# Reading the interface between a minibinder and a BrnT family toxin

The target is a BrnT family toxin from Treponema.

Target sequence: MTVFSSDDTCEWDSEKNLINIKKHHLSFETASKVFLDPLFLEIPDEEHSETEQRYQGFGNINGIAVVTVFYTERCSDGKERHRLISARGLDPQEKKAYDEFIKSYTGTN

Starting minibinder sequence: MSKEDFERIFFLTLDRKVNKLEEKYGNILKKPFEEIYKKYLKAKKSGDVEIAFKLNKEVVEVEKKIKKLL

In silico complex, binder last:
């Protein structure tokens, strides 16, 4: 069943959300806040885009945690939404690289 | 993944943002957008991520202004 985020910018399948919580300890409700990060990063996922363009995104949630999200774009009722497929925290190597990137260009120690 | 991978992704993200602003609002934002686009081309040509980071702040401010008009 498709569920919509409270700010109506995201959608997801409720069963996939439950699987993601069990697997990654991260709800799509929480992960969807990543799109509010002014430094949100996005790359097309060409490997999984045969029928519908998929994307991988990276960003910070509320200044506390960095996550990566996998999603596609949907349009219904004239409203564009990110449809979340999966979401997880960064692994140690990804986290180190991301932190070095942010530190280099934001002046944060 | 490396720091350089995130730098490359950042440029790709910024490219998409700038092109989308031009597509949707270029005719309305003419002069302010031309200045942003010139700065973007300079940052892209040089590969200077620090310039691109500063430009992203300008893009975010433009997006905020557009949101207030809507």

All structures and outcomes here are computed predictions, and none has been confirmed by experiment.

## The binder's first helix

What happens with threonine in place of Ser2, in the binder's opening loop, and methionine in place of Phe10, in its first helix?

The candidate ranks better and becomes the reference, the design on which later candidates are built and judged. Met10 lies against target Leu41 and Phe101 just as the ring did, and position 2 still only grazes target Ala97. Elsewhere, binder Arg16 gains a salt bridge to target Glu73 and binder Lys57 reaches target Leu39, so the benefit may be indirect.

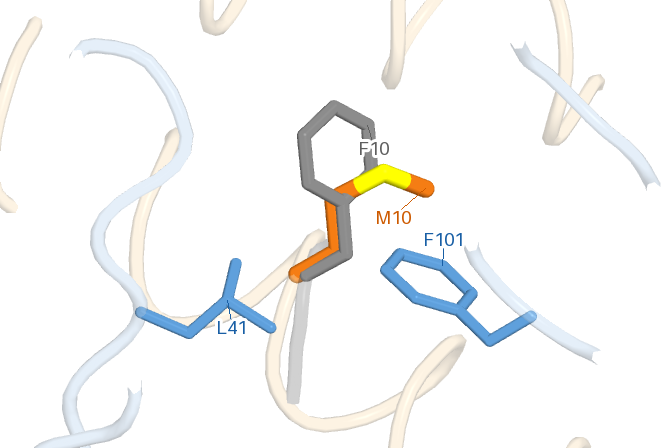
Methionine in place of Phe10 beside target Leu41 and Phe101, with the old side chain gray, the new one orange and target residues blue. These views use one predicted model apiece and draw its polar contacts as dashes; a bond that most other predictions lack is treated as absent in the text.

How does the binder fare with tryptophan in place of Phe6, leucine in place of Met10, serine in place of Thr13 and, in the third helix, leucine in place of Lys57?

Together they are predicted to boost binding, and all four carry forward. Trp6 keeps the contacts with target Phe58, Ala97, Tyr98 and Phe101, adds Leu41 and Leu90, and forms a hydrogen bond to the Glu94 backbone. Its larger ring, which carries an NH group, plausibly suits this hydrophobic pocket, though the credit cannot be divided. Leu10 retains only target Phe101, Ser13 keeps the hydrogen bond to the target's Glu42 backbone, and Leu57 covers target Pro38 as well as Leu39.

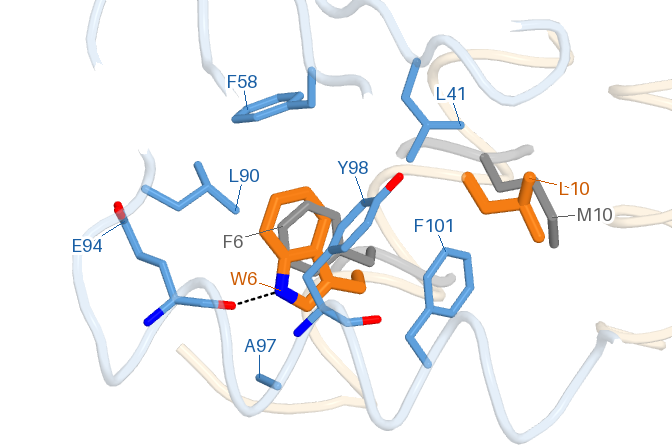
Tryptophan in place of Phe6 and leucine in place of Met10, with target Leu41, Phe58, Leu90, Glu94 and Phe101.

What follows from phenylalanine in place of Ile9 and isoleucine in place of Leu57?

The ranking is about the same, and the reference stays. Phe9 keeps target Phe58 and trades Leu41 for Ile43, while Ile57 keeps target Leu39 but gives up Pro38. Both positions remain hydrophobic, which may be why the exchange is tolerated.

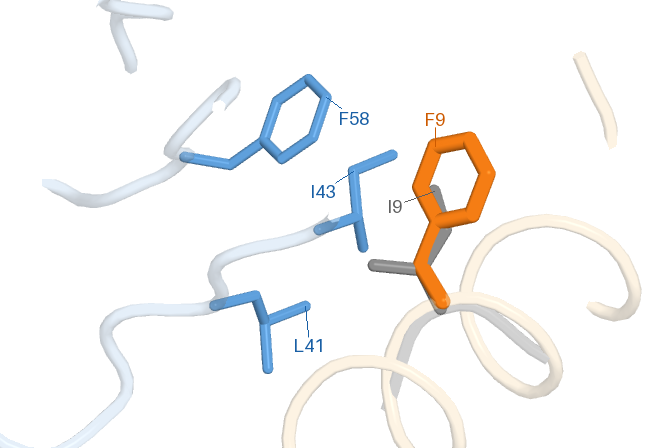
Phenylalanine in place of Ile9, with target Leu41, Ile43 and Phe58.

What is the effect of arginine in place of Lys3, lysine in place of Arg16, alanine in place of Lys17 and methionine in place of Val49?

This candidate ranks far worse and cannot be placed reliably on the target. In the reference, Lys3 hydrogen-bonds to target Ser104, Arg16 to target Tyr55 and Lys17 to the target's Phe40 backbone, while Val49 rests on target Tyr105. Alanine cannot make such a side-chain bond, but the cause of the decline remains open.

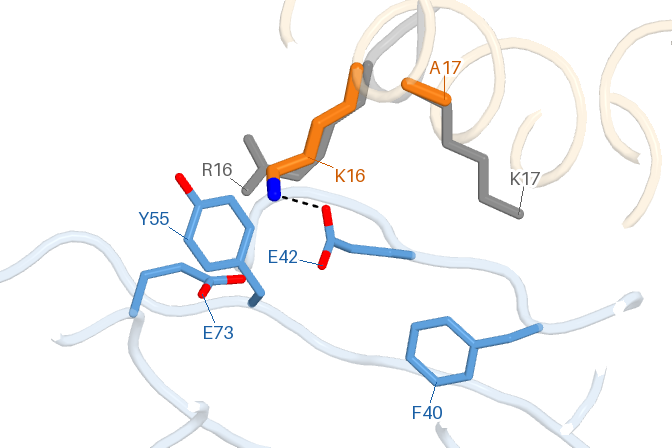
Lysine in place of Arg16 and alanine in place of Lys17, with target Phe40, Glu42, Tyr55 and Glu73.

And methionine in place of Lys3, histidine in place of Trp6, aspartate in place of Glu7 and alanine in place of Ser13?

These are predicted to diminish binding sharply, leaving no trustworthy model of the complex. All four original residues make hydrogen bonds to the target, which the side chains of methionine and alanine are ill suited to replace. Histidine is also smaller and more polar than tryptophan, so it probably fills the pocket poorly.

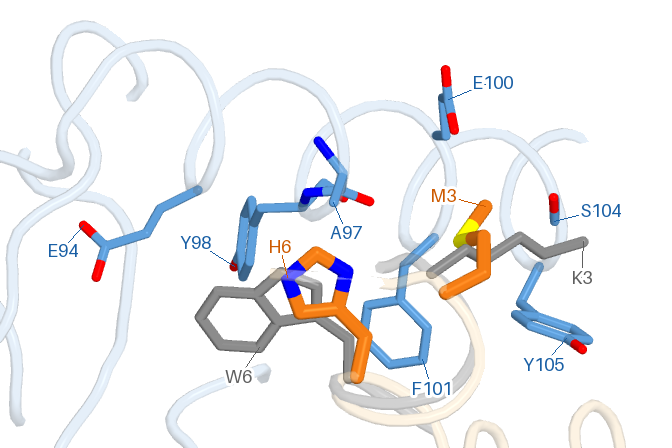
Histidine in place of Trp6 and methionine in place of Lys3, laid onto the reference pose near target Glu94, Tyr98, Phe101 and Ser104.

Where does a candidate with methionine in place of Leu10 and lysine in place of Arg16 rank?

It ranks far worse. Met10 regains target Leu41, and Lys16 keeps the salt bridges to target Glu42 and Glu73 but loses the hydrogen bond to Tyr55. Binder Trp6 also loses target Leu41 and its bond to the Glu94 backbone. The missing hydrogen bonds may matter, and conserving charge is not enough to protect this candidate.

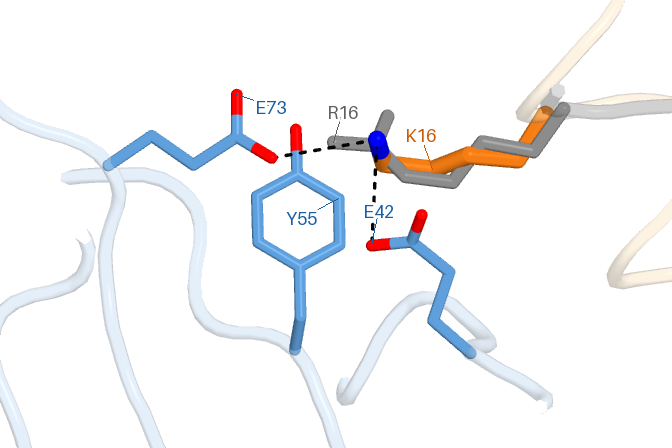
Lysine in place of Arg16, with target Glu42, Tyr55 and Glu73.

## The face shared by the first and third helices

What comes of phenylalanine in place of Lys3, isoleucine in place of Leu12, glutamate in place of Phe53 and lysine in place of Val60?

Predicted binding falls steeply, and the binder's position becomes uncertain. In the reference, Phe53 projects from the third helix among target Leu39, Phe101, Ile102, Tyr105 and Thr106. Burying a charge on that largely nonpolar surface is a likely penalty, although the other substitutions may contribute.

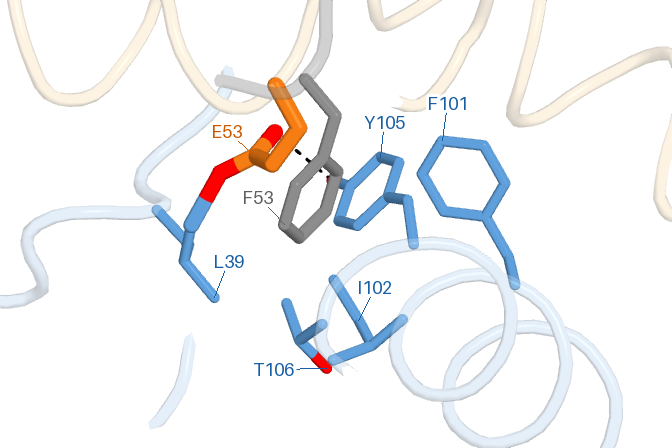
Glutamate in place of Phe53, with target Leu39, Phe101, Ile102, Tyr105 and Thr106.

How do tryptophan in place of Glu7, valine in place of Ile9, aspartate in place of Glu50 and aspartate in place of Asn56 perform?

The set ranks far worse, with no dependable arrangement to inspect. Glu7 and Glu50 both lie against target Tyr105 in the reference, and Glu7 hydrogen-bonds to it. A bulky ring and a shorter acid could upset that fit, while valine offers less surface to target Leu41 and Phe58.

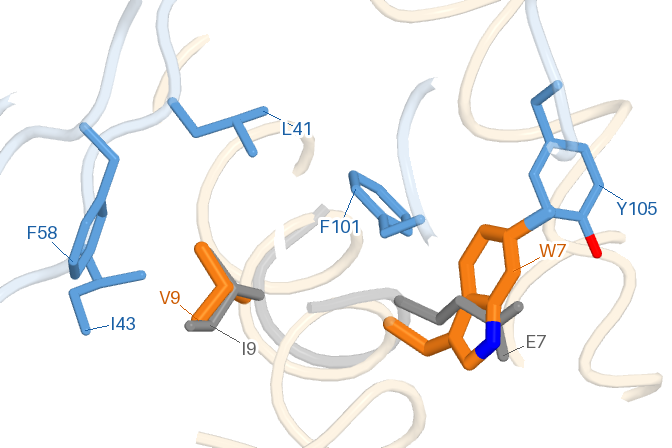
Valine in place of Ile9 and tryptophan in place of Glu7, with target Leu41, Ile43, Phe58, Phe101 and Tyr105.

What about threonine in place of Ser13, paired with glutamate in place of Lys54?

The pair is predicted to diminish binding. Thr13 still bonds to the target's Glu42 backbone but no longer sits snugly against that residue, and binder Trp6 and Lys17 lose their hydrogen bonds to the target backbone. The added methyl group may nudge the helix. Position 54 has no lasting contact in either form, yet its charge reversal cannot be excluded as a cause.

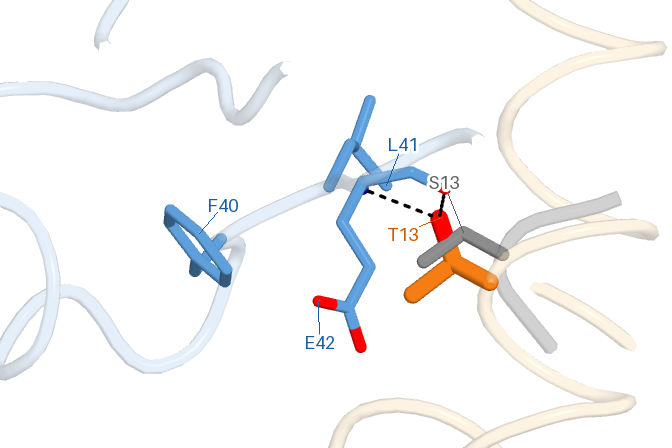
Threonine in place of Ser13, with target Phe40, Leu41 and Glu42.

How does the ranking respond to phenylalanine in place of Leu12 and glutamine in place of Arg16?

The candidate ranks worse. Phe12 spreads beyond target Ile43 to Glu42, Pro44 and Tyr55, but Gln16 gives up the salt bridges and the hydrogen bond to target Tyr55. Binder Lys3 also lets go of target Phe101 and Ser104. Wider packing at one spot seems not to repay these losses.

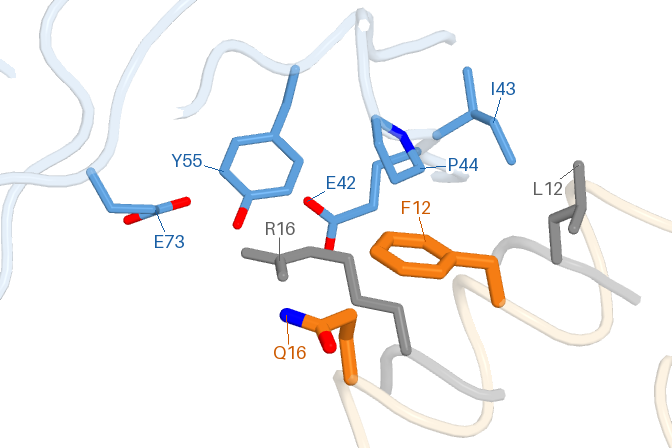
Phenylalanine in place of Leu12 and glutamine in place of Arg16, with target Glu42, Ile43, Pro44, Tyr55 and Glu73.

What results from leucine in place of Met1, phenylalanine in place of Glu50, glutamine in place of Lys54 and asparagine in place of Leu57?

A large drop in binding is predicted. Polar Asn57 only brushes target Pro38 and Leu39, a nonpolar patch that leucine covers and probably suits better. Target Glu94 loses both its contact with binder position 1 and its backbone bond to binder Trp6. Phe50 simply keeps the contact with target Tyr105, and position 54 stays clear.

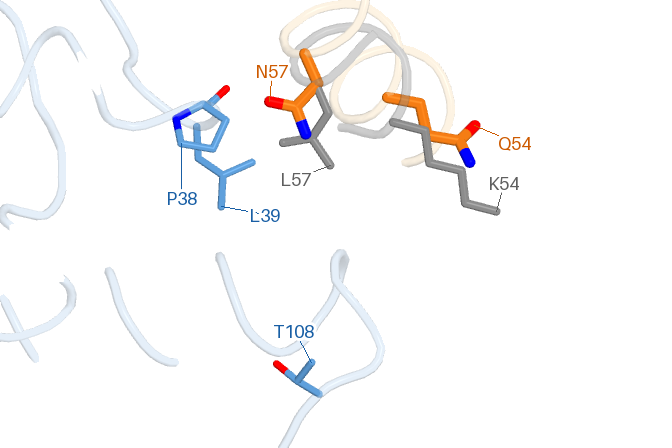
Asparagine in place of Leu57 and glutamine in place of Lys54, with target Pro38, Leu39 and Thr108.

Where do phenylalanine in place of Arg16 and isoleucine in place of Lys54 leave the design?

It ranks worse than the reference. Phe16 lies against target Glu42, Pro44 and Tyr55, but cannot supply arginine's salt bridges or hydrogen bond. Since Ile54 stays off the target, the likelier explanation is a nonpolar ring facing polar groups that need partners.

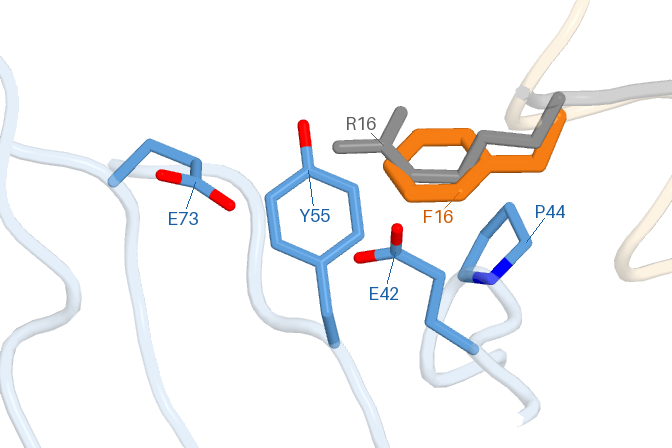
Phenylalanine in place of Arg16, with target Glu42, Pro44, Tyr55 and Glu73.

What happens with leucine in place of Met1, tyrosine in place of Leu10, tyrosine in place of Phe53 and glutamate in place of Lys54?

The combination is predicted to diminish binding greatly and yields no convincing complex. Binder positions 10 and 53 both meet target Phe101 in the reference. Two tyrosines might crowd that region or bury unpaired hydroxyl groups, but this is conjecture.

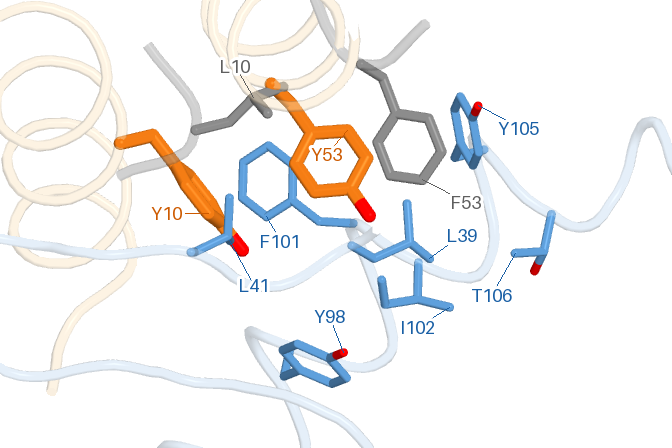
Tyrosine in place of both Phe53 and Leu10, with target Leu39, Leu41, Phe101 and Tyr105.

And glycine in place of Ser13, histidine in place of Arg16, aspartate in place of Phe53 and glutamine in place of Val60?

This candidate also ranks far worse, and its placement is unresolved. An acid again replaces the ring at position 53, consistent with a need for hydrophobic bulk there. Glycine may additionally loosen the first helix, and histidine lacks arginine's reach.

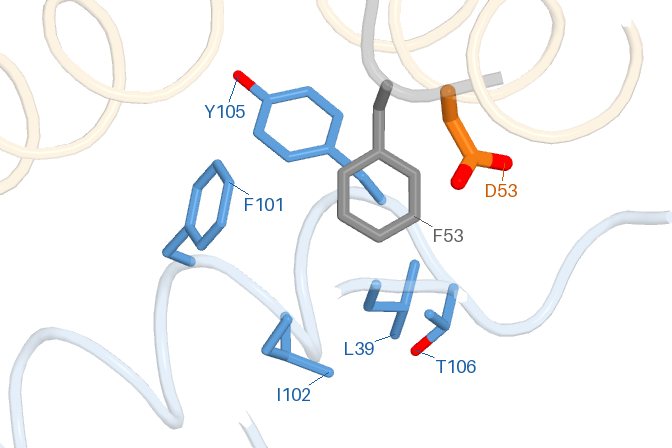
Aspartate in place of Phe53, laid onto the reference pose near target Leu39, Phe101, Ile102, Tyr105 and Thr106.

## The target's strands, the adjoining pocket and the periphery

What is the effect of isoleucine in place of Leu12 with valine in place of Phe33, in the binder's second helix?

The candidate ranks better and becomes the reference. Ile12 touches target Ile43 as leucine did, and position 33 has no persistent contact before or after. Binder Arg16 gains target Pro44, while binder Trp6 loses target Leu41. These small shifts do not clearly explain the improvement.

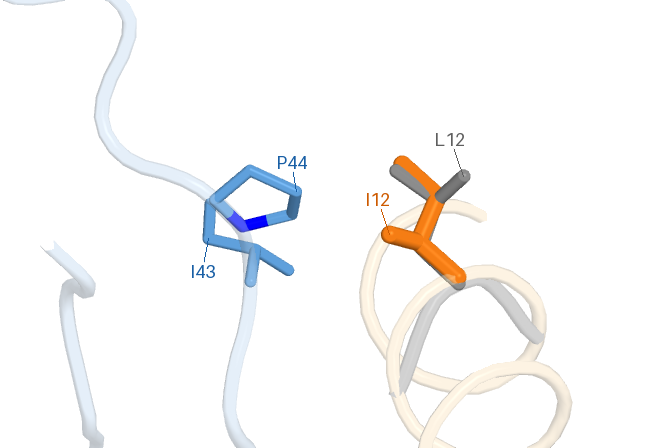
Isoleucine in place of Leu12, with target Ile43 and Pro44.

How do phenylalanine in place of Glu7 and leucine in place of Ile9 compare with this reference?

They rank far worse. Phe7 still meets target Phe101 and Tyr105 but cannot keep the hydrogen bond to the tyrosine. Leu9 holds target Ile43 while losing Leu41 and Phe58, and binder Trp6 loses its bond to the target's Glu94 backbone. Phenylalanine at position 9 keeps target Phe58 and is tolerated, so reaching that ring may matter.

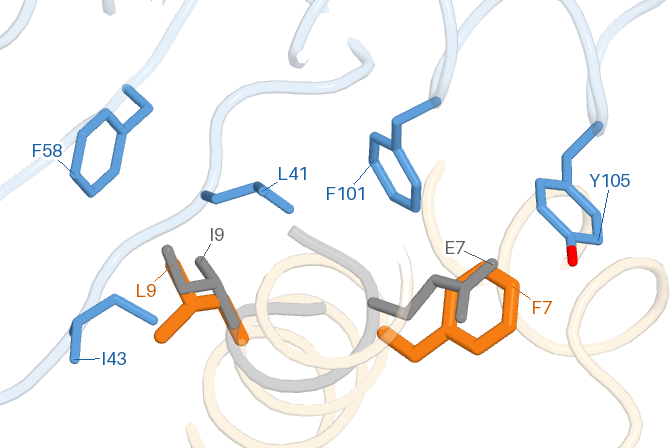
Leucine in place of Ile9 and phenylalanine in place of Glu7, with target Leu41, Ile43, Phe58, Phe101 and Tyr105.

What follows from leucine in place of Ile12 and glutamate in place of Arg16?

Predicted binding is essentially unchanged, so the reference stands. Leu12 keeps target Ile43. Glu16 loses the salt bridge to target Glu42, yet still lies against Glu42, Pro44 and Tyr55 and hydrogen-bonds to Tyr55. Lysine, glutamine and phenylalanine all lack that bond in their lower-ranked candidates. It may therefore matter more than positive charge, although each comparison includes other substitutions.

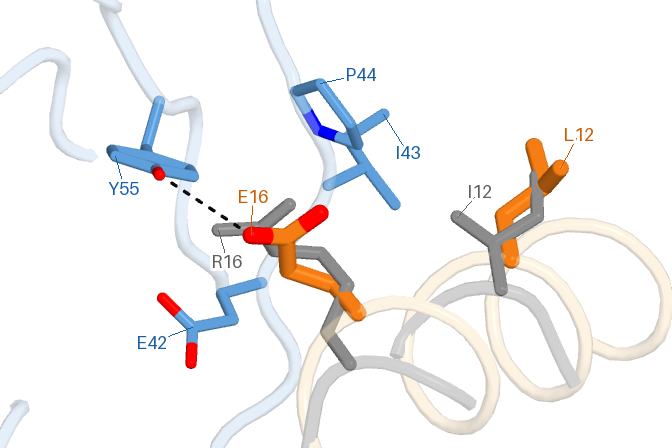
Glutamate in place of Arg16 and leucine in place of Ile12, with target Glu42, Ile43, Pro44 and Tyr55.

How does phenylalanine in place of both Trp6 and Leu10 fare?

Restoring these starting residues is predicted to diminish binding. Phe6 loses target Leu90 and the bond to the Glu94 backbone. Phe10 gains target Leu41, but binder Phe53 loses target Ile102, and binder Leu57 loses target Pro38 and Leu39. The smaller ring may underfill the pocket, while extra bulk at position 10 may displace the third helix.

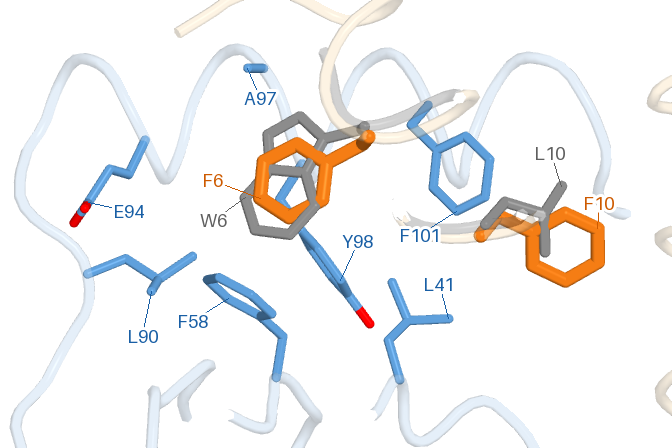
Phenylalanine in place of Trp6 and Leu10, with target Leu41, Phe58, Leu90, Glu94 and Phe101.

What do methionine in place of Ile51 and alanine in place of Lys68 do in the third helix?

The candidate ranks about level with the reference and is not carried forward. Neither position makes sustained contact with the target in either form, which fits the neutral result.

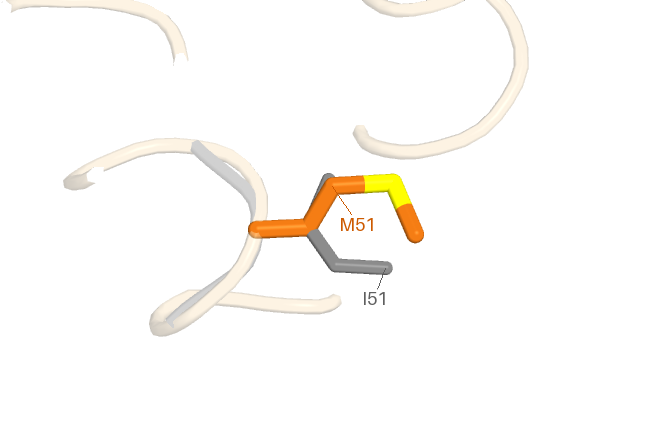
Methionine in place of Ile51, with no target residue close enough to draw.

## The whole interface

The best design is the reference carrying Thr2, Trp6, Leu10, Ile12, Ser13, Val33 and Leu57. It ranks far better than the start, and its interface is predicted with confidence.

Final sequence: MTKEDWERILFISLDRKVNKLEEKYGNILKKPVEEIYKKYLKAKKSGDVEIAFKLNLEVVEVEKKIKKLL

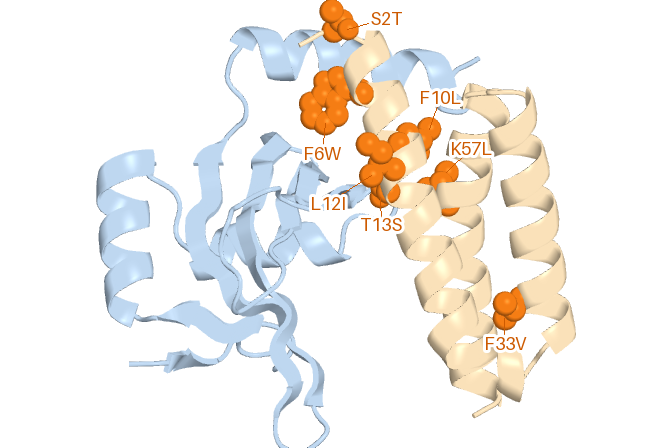
The final complex, with the target pale blue, the binder pale orange and side chains that differ from the start as orange spheres.

The predictions favor a hydrophobic face built from two binder helices. On the first, they favor tryptophan at position 6, filling the pocket of target Phe58, Leu90, Ala97, Tyr98 and Phe101 and bonding to the Glu94 backbone. Every candidate seen to lose that bond ranks worse. Binder Ile9, Leu10 and Ile12 extend the nonpolar surface across target Leu41, Ile43, Phe58 and Phe101. On the third helix, the preference is for Phe53 among target Leu39, Phe101 and Tyr105, and for an aliphatic residue at 57 beside target Pro38 and Leu39.

Around this face, the predictions favor well-placed hydrogen bonds: binder Lys3 to target Ser104, binder Glu7 to target Tyr105, a small serine at 13 to the target's Glu42 backbone, and binder Lys17 to the target's Phe40 backbone. Position 16 appears to need a side chain that bonds to target Tyr55, as both arginine and glutamate do.

Because the substitutions come in groups, the cautions are inferences. The predictions weigh against acids at binder position 53, asparagine at 57, smaller rings at 6, aromatic bulk at 7 or 10, and exchanges that preserve charge while sacrificing a hydrogen bond.